The target is a winged helix-turn-helix domain-containing protein from Betaproteobacteria, possibly just one domain of it.

Target sequence: MNRDAQLAAIMKAIPGNESVAQRARLVTALQKLGPITTLEARRHLDVLMPAARIHELRHGQGMNILTHRLLRETEAGNLHSVGVYALHPGKWRGA

Starting nanobody, numbered sequentially along the chain: DVQLVESGGGLVQPGGSLRLSCAASESISNILLLAWYRQGPGEQRELVAVIFSNGITDYADSVKGRFTISRDNAKNMVYLLMSNLRPEDTAVYYCNRAGGEPWGQGTQVTVSS

Here is the predicted structure of the unmutated complex.
Amino acid sequence: MNRDAQLAAIMKAIPGNESVAQRARLVTALQKLGPITTLEARRHLDVLMPAARIHELRHGQGMNILTHRLLRETEAGNLHSVGVYALHPGKWRGA
Amino acid sequence: DVQLVESGGGLVQPGGSLRLSCAASESISNILLLAWYRQGPGEQRELVAVIFSNGITDYADSVKGRFTISRDNAKNMVYLLMSNLRPEDTAVYYCNRAGGEPWGQGTQVTVSS
């Protein structure tokens, strides 16, 4: 099953617009698929504001989710920064 | 397929407490996500609380601070401790895994004077 199909299966398994549903889709994806881009969260997991949901997971559930940035060239030739979230062991301690 | 049977519902007054139980037919230790849902009259089923296999929990905003989900892998049980109950919590409560079918019968919780 390819990555897009795995993301779609998570969306189907945990539907809904509430923040708890969006957080559950993110956690499921991070655990099953590893690092998740902000684009994948918006496009495939229907998480409209991924940074807000990640903030809640860090501070509400203590999840140690790190943010990385990747540079990606667009069709127009411009460099764009894409966020990548990755779940790590331990508790969130950052500010 | 794992079967999940809900119990522990009943009639309580506002401010009261109940503990719902969910008995699984098979080991739940490898099920990534177990959850409680609820459905009020004429409403869609909504996610109330989740617990992951690593013990992380999360809650709908409407129940946060009042409800506690837990799991006991040795007993194949999932629990929902509900406190400070409100009339709005009146619903049939269901236990399920992510994407699970069929749904159980649920357990009715009624909060009224």

All structures and binding changes described here are computed predictions, not laboratory measurements.

The first mutant is L33F/F52H/D58G/Y59E. In the binder's CDR1, L33 only grazes the target. In CDR2, F52 packs on target A24 and V27, D58 lies against target V20, salt-bridges to R23 and hydrogen-bonds to Q61, and the Y59 backbone hydrogen-bonds to target R23. The modelled interface after these changes is plausibly much less stable. No reliable pose emerges. Losing a hydrophobic contact and a salt bridge together could be responsible, but the changes cannot be separated. The starting design remains the template for further changes.

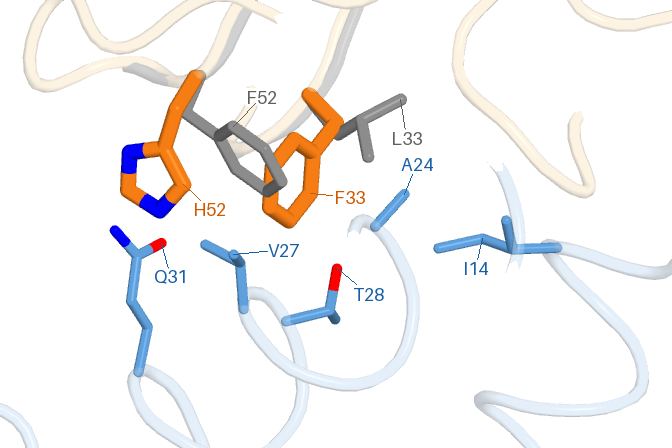
L33F and F52H overlaid on the template's pose near target I14, A24, V27, T28 and Q31, with old side chains gray, new ones orange and target residues blue. Each close-up shows one of several predicted models, with close polar atoms joined by dashes; some don't hold up in repeat predictions, and the text doesn't count them.

L32I changes a CDR1 leucine that rests on T28, Q31 and K32 of a target helix. Honestly, the mutant looks like a step backward in the prediction. Isoleucine keeps target Q31 and K32 but loses T28, perhaps because branching next to the backbone fits this surface less well. The leucine stays.

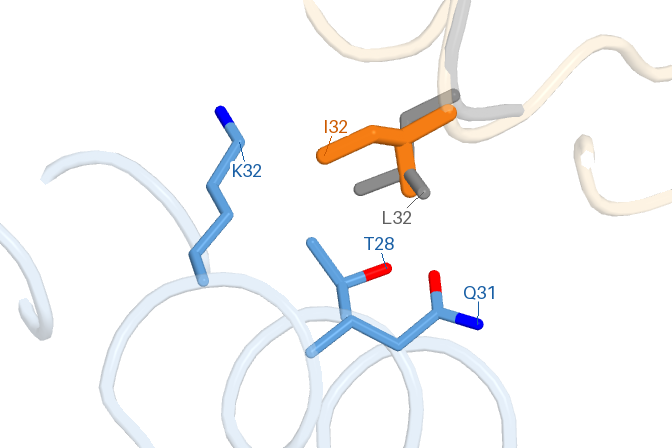
L32I beside target T28, Q31 and K32.

L32P/I56L/D58Y/A98I alters binder L32 and D58 along with CDR2's I56, which contacts target Q61 and M63, and CDR3's A98, which contacts target I14. In our computational screen, the set is predicted to weaken binding sharply. The complex cannot be modelled with confidence. Proline may distort CDR1 and the larger side chains may crowd the interface, but no single cause is isolated. None is kept.

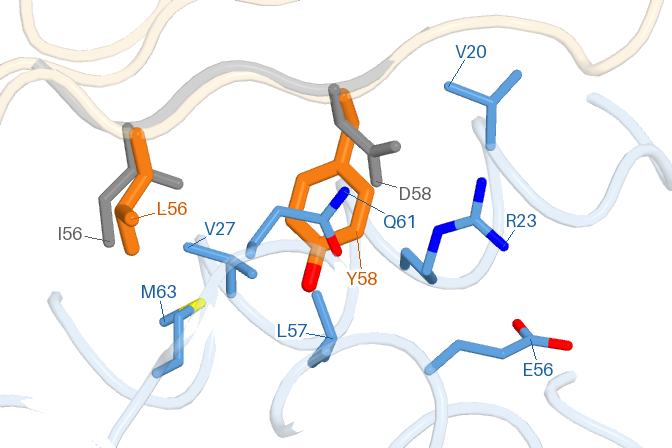
D58Y and I56L overlaid on the template's pose near target V20, R23, V27, Q61 and M63.

L32F returns to the binder leucine on target T28, Q31 and K32. Note that this change improves predicted affinity. Phenylalanine holds all three contacts, and its broad ring probably covers the threonine methyl and the glutamine and lysine stems more fully. Binder L33 now settles on target I14, while binder D58 stops packing on target R23 but retains the salt bridge. This mutant becomes the template.

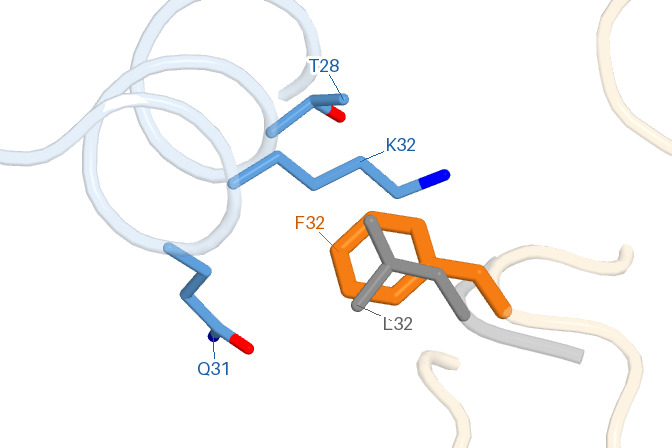
L32F beside target T28, Q31 and K32.

L33Q/F52G/D58E/Y59W involves binder L33 on target I14, F52 on target A24 and V27, D58 at target V20, R23 and Q61, and Y59, now only brushing the target. Where these changes are made, predicted affinity falls steeply. There is no trustworthy pose to inspect. Removing the ring at 52 while making 33 polar plausibly strips away too much hydrophobic surface, though the other changes may contribute. The template stands.

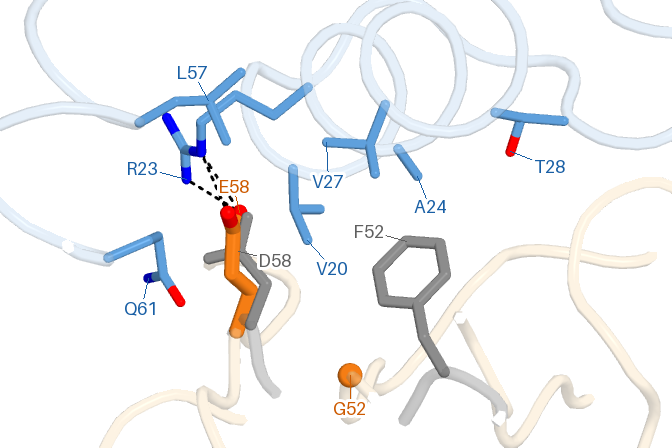
D58E and F52G with target V20, R23, A24, V27 and Q61.

G100D replaces a CDR3 glycine that has no steady target contact. The modelled interface after G100D is plausibly far less stable. The aspartate finds no steady partner either, and binder L33 loses target I14. These contacts do little to explain so large an effect; the loop, as it stands in this template, may need glycine's flexibility. The change is set aside.

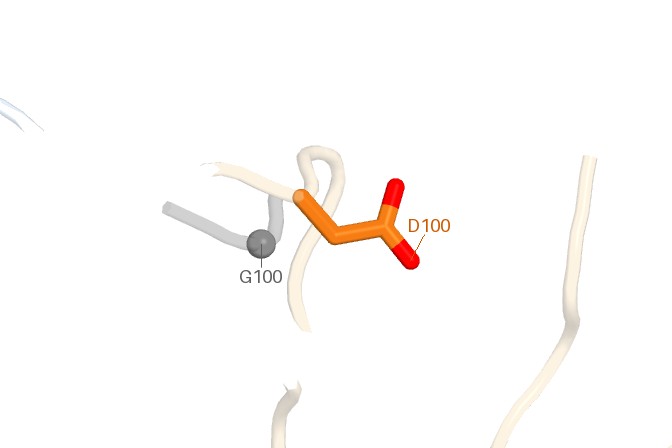
G100D, with no target residue close enough to be drawn.

N54S shortens a CDR2 asparagine that skims target Q31. Honestly, the mutant looks like a wash in the model. Serine skims the same residue, suggesting that this marginal contact asks little of either small polar side chain. The template keeps N54.

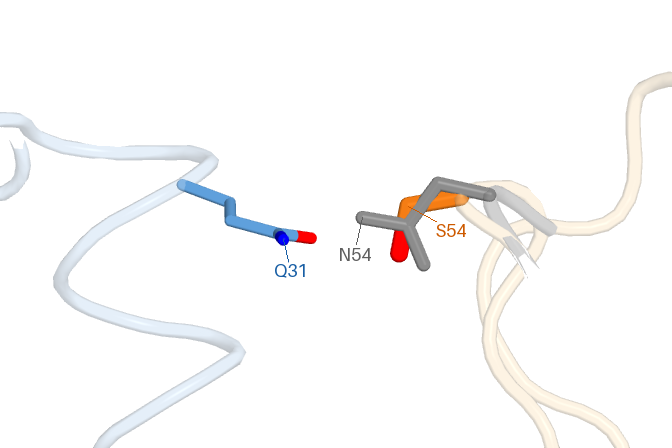
N54S beside target Q31.

F32L/L33F/N54Q/I56L changes binder F32 on target T28, Q31 and K32, L33 on target I14, N54 near target Q31, and I56 on target Q61 and M63. Our computational screen predicts much weaker binding. Yet those packing contacts survive, binder Q54 hydrogen-bonds to target Q31, and binder L56 adds target V27. The contacts do not explain the drop. Undoing L32F probably costs something, but the remainder cannot be assigned, and the set is dropped.

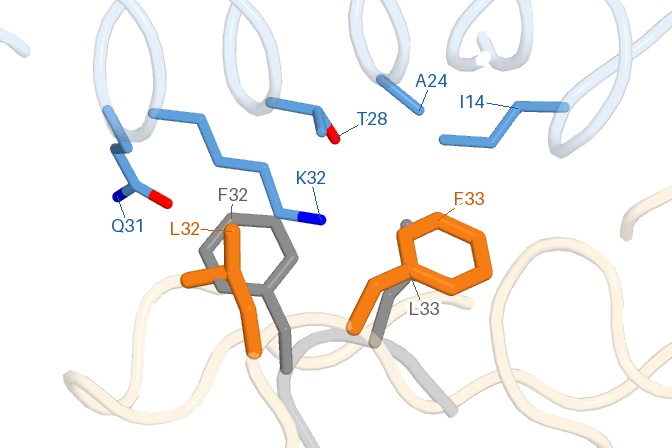
F32L and L33F with target I14, A24, T28, Q31 and K32.

F52I replaces the CDR2 ring that sits on target A24 and V27. Note that predicted affinity is greatly weakened. Isoleucine leaves both residues and only grazes target M63. Binder F32 trades target K32 for V27, and binder L33 loses target I14. The ring seems to fill a space over the helix that isoleucine cannot, with consequences reaching into CDR1. F52 stays.

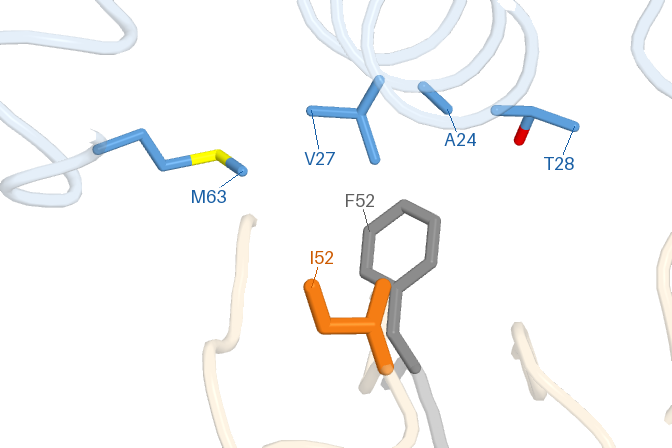
F52I with target A24, V27, T28 and M63.

Y59W enlarges a CDR2 tyrosine in faint contact with target V20 and R23. Where this change is made, expected affinity slips. The tryptophan's backbone hydrogen-bonds to target R23, and binder K64 is no longer close to that like charge. Both would ordinarily help, so the contacts leave the result unexplained. The tyrosine is retained.

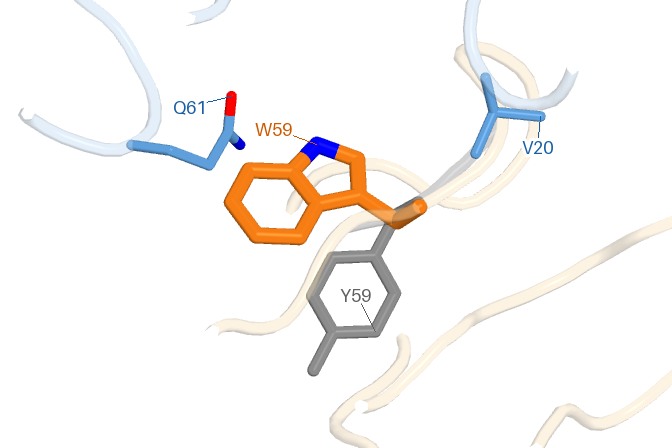
Y59W near target V20 and Q61.

L33S swaps the CDR1 leucine on target I14 for a small polar residue. The resulting modelled interface is plausibly much less stable. Serine hydrogen-bonds to target T28, and binder S53 to target Q31. However, binder F32 loses target T28, and hydrogen bonds disappear between binder D58 and target Q61 and between the backbones of binder G99 and target A13. Leucine's bulk probably helps seat all three loops, which the new polar contacts cannot make up for. L33 stays.

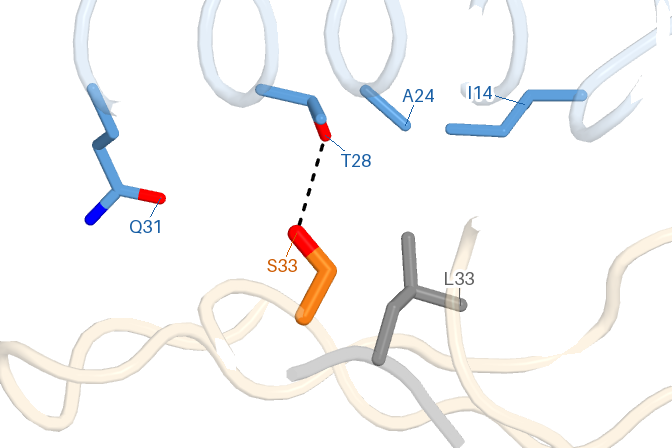
L33S with target I14, A24, T28 and Q31.

D58Q neutralizes the binder aspartate that touches target V20, salt-bridges to R23 and hydrogen-bonds to Q61. Honestly, the prediction makes this look like a long step backward. Glutamine packs against and hydrogen-bonds to target R23, and binder N54 bonds to target Q31, but binder I56 loses target Q61 and binder A98 loses target I14. The amide likely gives up the charge pairing without offering enough nonpolar surface in exchange. It is not carried forward.

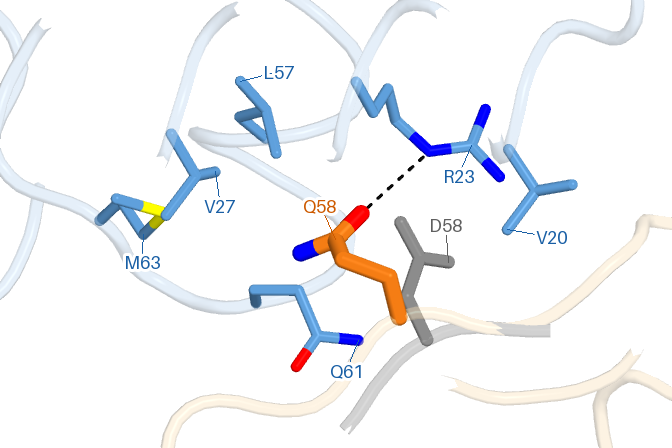
D58Q with target V20, R23, V27, L57, Q61 and M63.

D58L puts leucine in place of the same aspartate, at target V20, R23 and Q61. In our computational screen, it is predicted to strengthen binding. Leucine packs on target R23, A24 and Q61, while the binder's framework D61 takes up a salt bridge with target R23. Binder N54 hydrogen-bonds to target Q31, and binder K64 is no longer near the arginine. The site apparently welcomes a hydrophobic side chain, with the arginine's charge met from elsewhere. D58L joins L32F in the template.

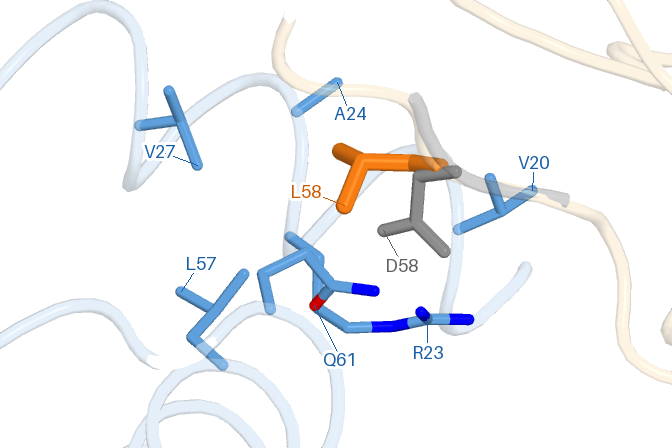
D58L with target V20, R23, A24, V27, L57 and Q61.

F32V shrinks the CDR1 residue covering target T28, Q31 and K32. Note that this weakens modelled affinity. Valine hardly reaches target Q31 and K32 and misses T28, so it is probably too short. The salt bridge from binder D61 to target R23 also goes, as does the like-charge approach of binder E46 to target E18. F32 is retained.

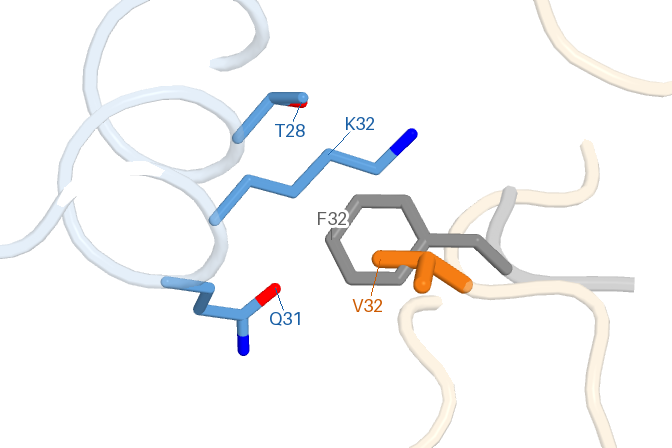
F32V beside target T28, Q31 and K32.

F52L tries another aliphatic residue in place of the binder ring on target A24 and V27. With this change, predicted affinity drops sharply. Leucine keeps target V27 but not A24. Together with F52I, this suggests that hydrophobicity alone is insufficient and that the ring's size and flat shape matter. The template is unchanged.

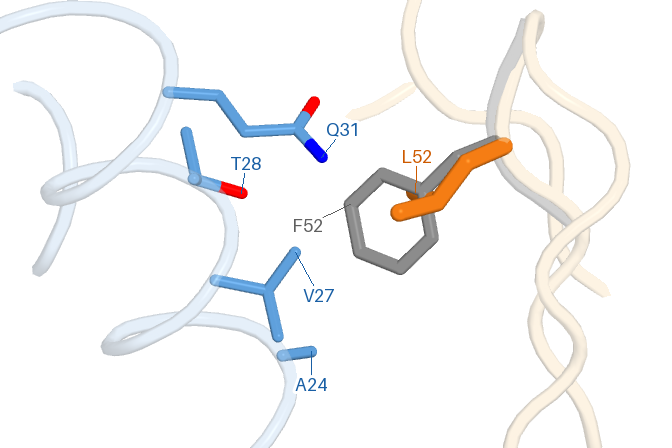
F52L with target A24, V27, T28 and Q31.

N54S/T57I/G99A/G100D spans CDR2 and CDR3. Binder N54 hydrogen-bonds to target Q31, T57 grazes target Q61, G99 pairs backbone to backbone with target A13, and G100 has no steady partner. The modelled interface after these changes is plausibly more stable. S54 and I57 behave like their predecessors. A99 keeps the backbone bond and adds packing on target P15, and D100 rests against target K12, without a salt bridge. Binder I56 gains target V27, and binder A98 gains target A13. A closer CDR3 fit is a likely reason, but no change can be credited alone. On an earlier template, N54S by itself was predicted to be neutral and G100D very harmful, so context evidently matters. All four enter the template.

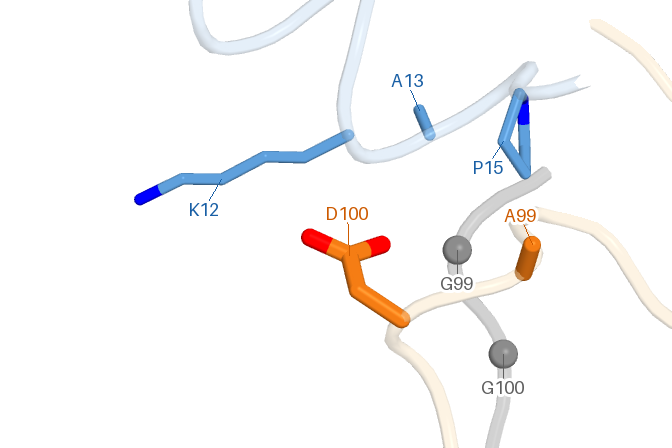
G99A and G100D with target K12, A13 and P15.

Y59D replaces the binder tyrosine whose backbone now hydrogen-bonds to target R23. Honestly, the computed result looks like a wash. Aspartate keeps that bond, the backbone of binder I57 gains one to target Q61, and binder I56 loses target V27. Position 59 seems to touch the target mainly through its backbone, although Y59W shows that the side chain can still matter. The template keeps Y59.

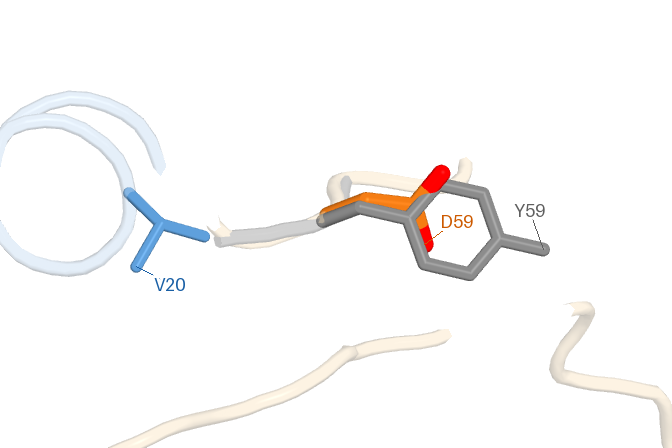
Y59D near target V20.

F32I revisits the CDR1 ring on target T28, Q31 and K32. Our computational screen predicts weaker binding. Isoleucine holds only target K32. Binder F52 picks up target T28, but the salt bridge between binder D61 and target R23 is lost. As with L32I and F32V, a side chain branched near the backbone appears unable to span the patch. F32 stays.

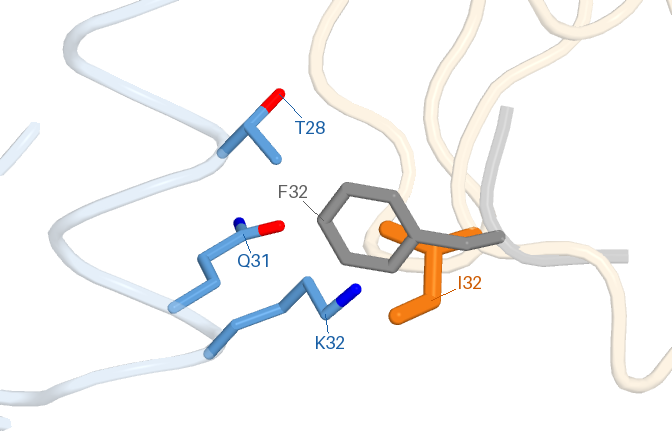
F32I beside target T28, Q31 and K32.

F32L/I56V/Y59T/D100V changes binder F32 on target T28, Q31 and K32, I56 on target V27, Q61 and M63, Y59 at target R23, and D100 on target K12. Note that predicted affinity is far weaker. L32 keeps only target K32, V56 keeps only target M63, T59 loses the backbone bond, and V100 has no steady contact. Binder F52 gains target T28, but the thinning of contacts across all three loops probably outweighs this. The share of each change is unknown, and none is kept.

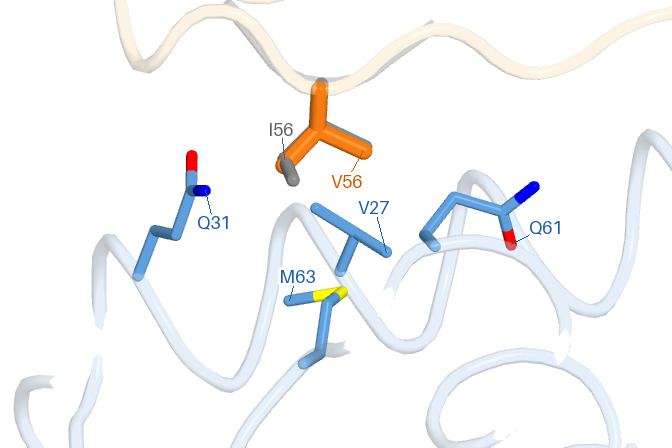
I56V with target V27, Q31, Q61 and M63.

The best design is therefore L32F/N54S/T57I/D58L/G99A/G100D, which is predicted to bind far better than the start and has a confidently modelled interface.

Its sequence: DVQLVESGGGLVQPGGSLRLSCAASESISNIFLLAWYRQGPGEQRELVAVIFSSGIILYADSVKGRFTISRDNAKNMVYLLMSNLRPEDTAVYYCNRAADEPWGQGTQVTVSS

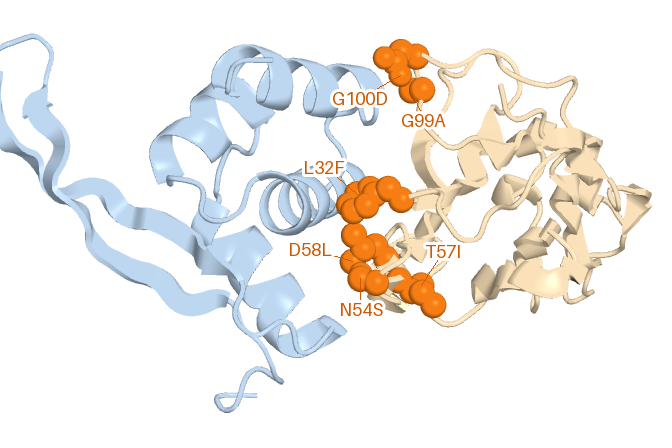
The final complex, with the target pale blue, the binder pale orange and side chains that differ from the start as orange spheres.

For this target, the predictions favor broad hydrophobic coverage of the helix running from V20 to K32. They prefer phenylalanine at binder 32, over target T28, Q31 and K32, and at binder 52, over target A24 and V27. They also favor leucine at binder 33, against target I14, and at binder 58, against target R23, A24 and Q61. Binder L47 on target V20 and A21, and binder I56 on target V27, Q61 and M63, extend this surface, though neither was changed alone.

Around that packing, the best model meets target R23 with binder D61 and the backbone of 59, and target Q31 with a small polar residue at binder 54. CDR3 lies along target K12, A13 and P15, with A99 and D100 supported only as part of their four-change set. Binder E46 remains near the like-charged target E18, and replacing it is untested.

The predictions argue against valine or isoleucine at binder 32, isoleucine or leucine at 52, serine at 33, glutamine at 58, tryptophan at 59, and G100D on its own. Above all, they discourage giving up well-fitted packing for extra hydrogen bonds.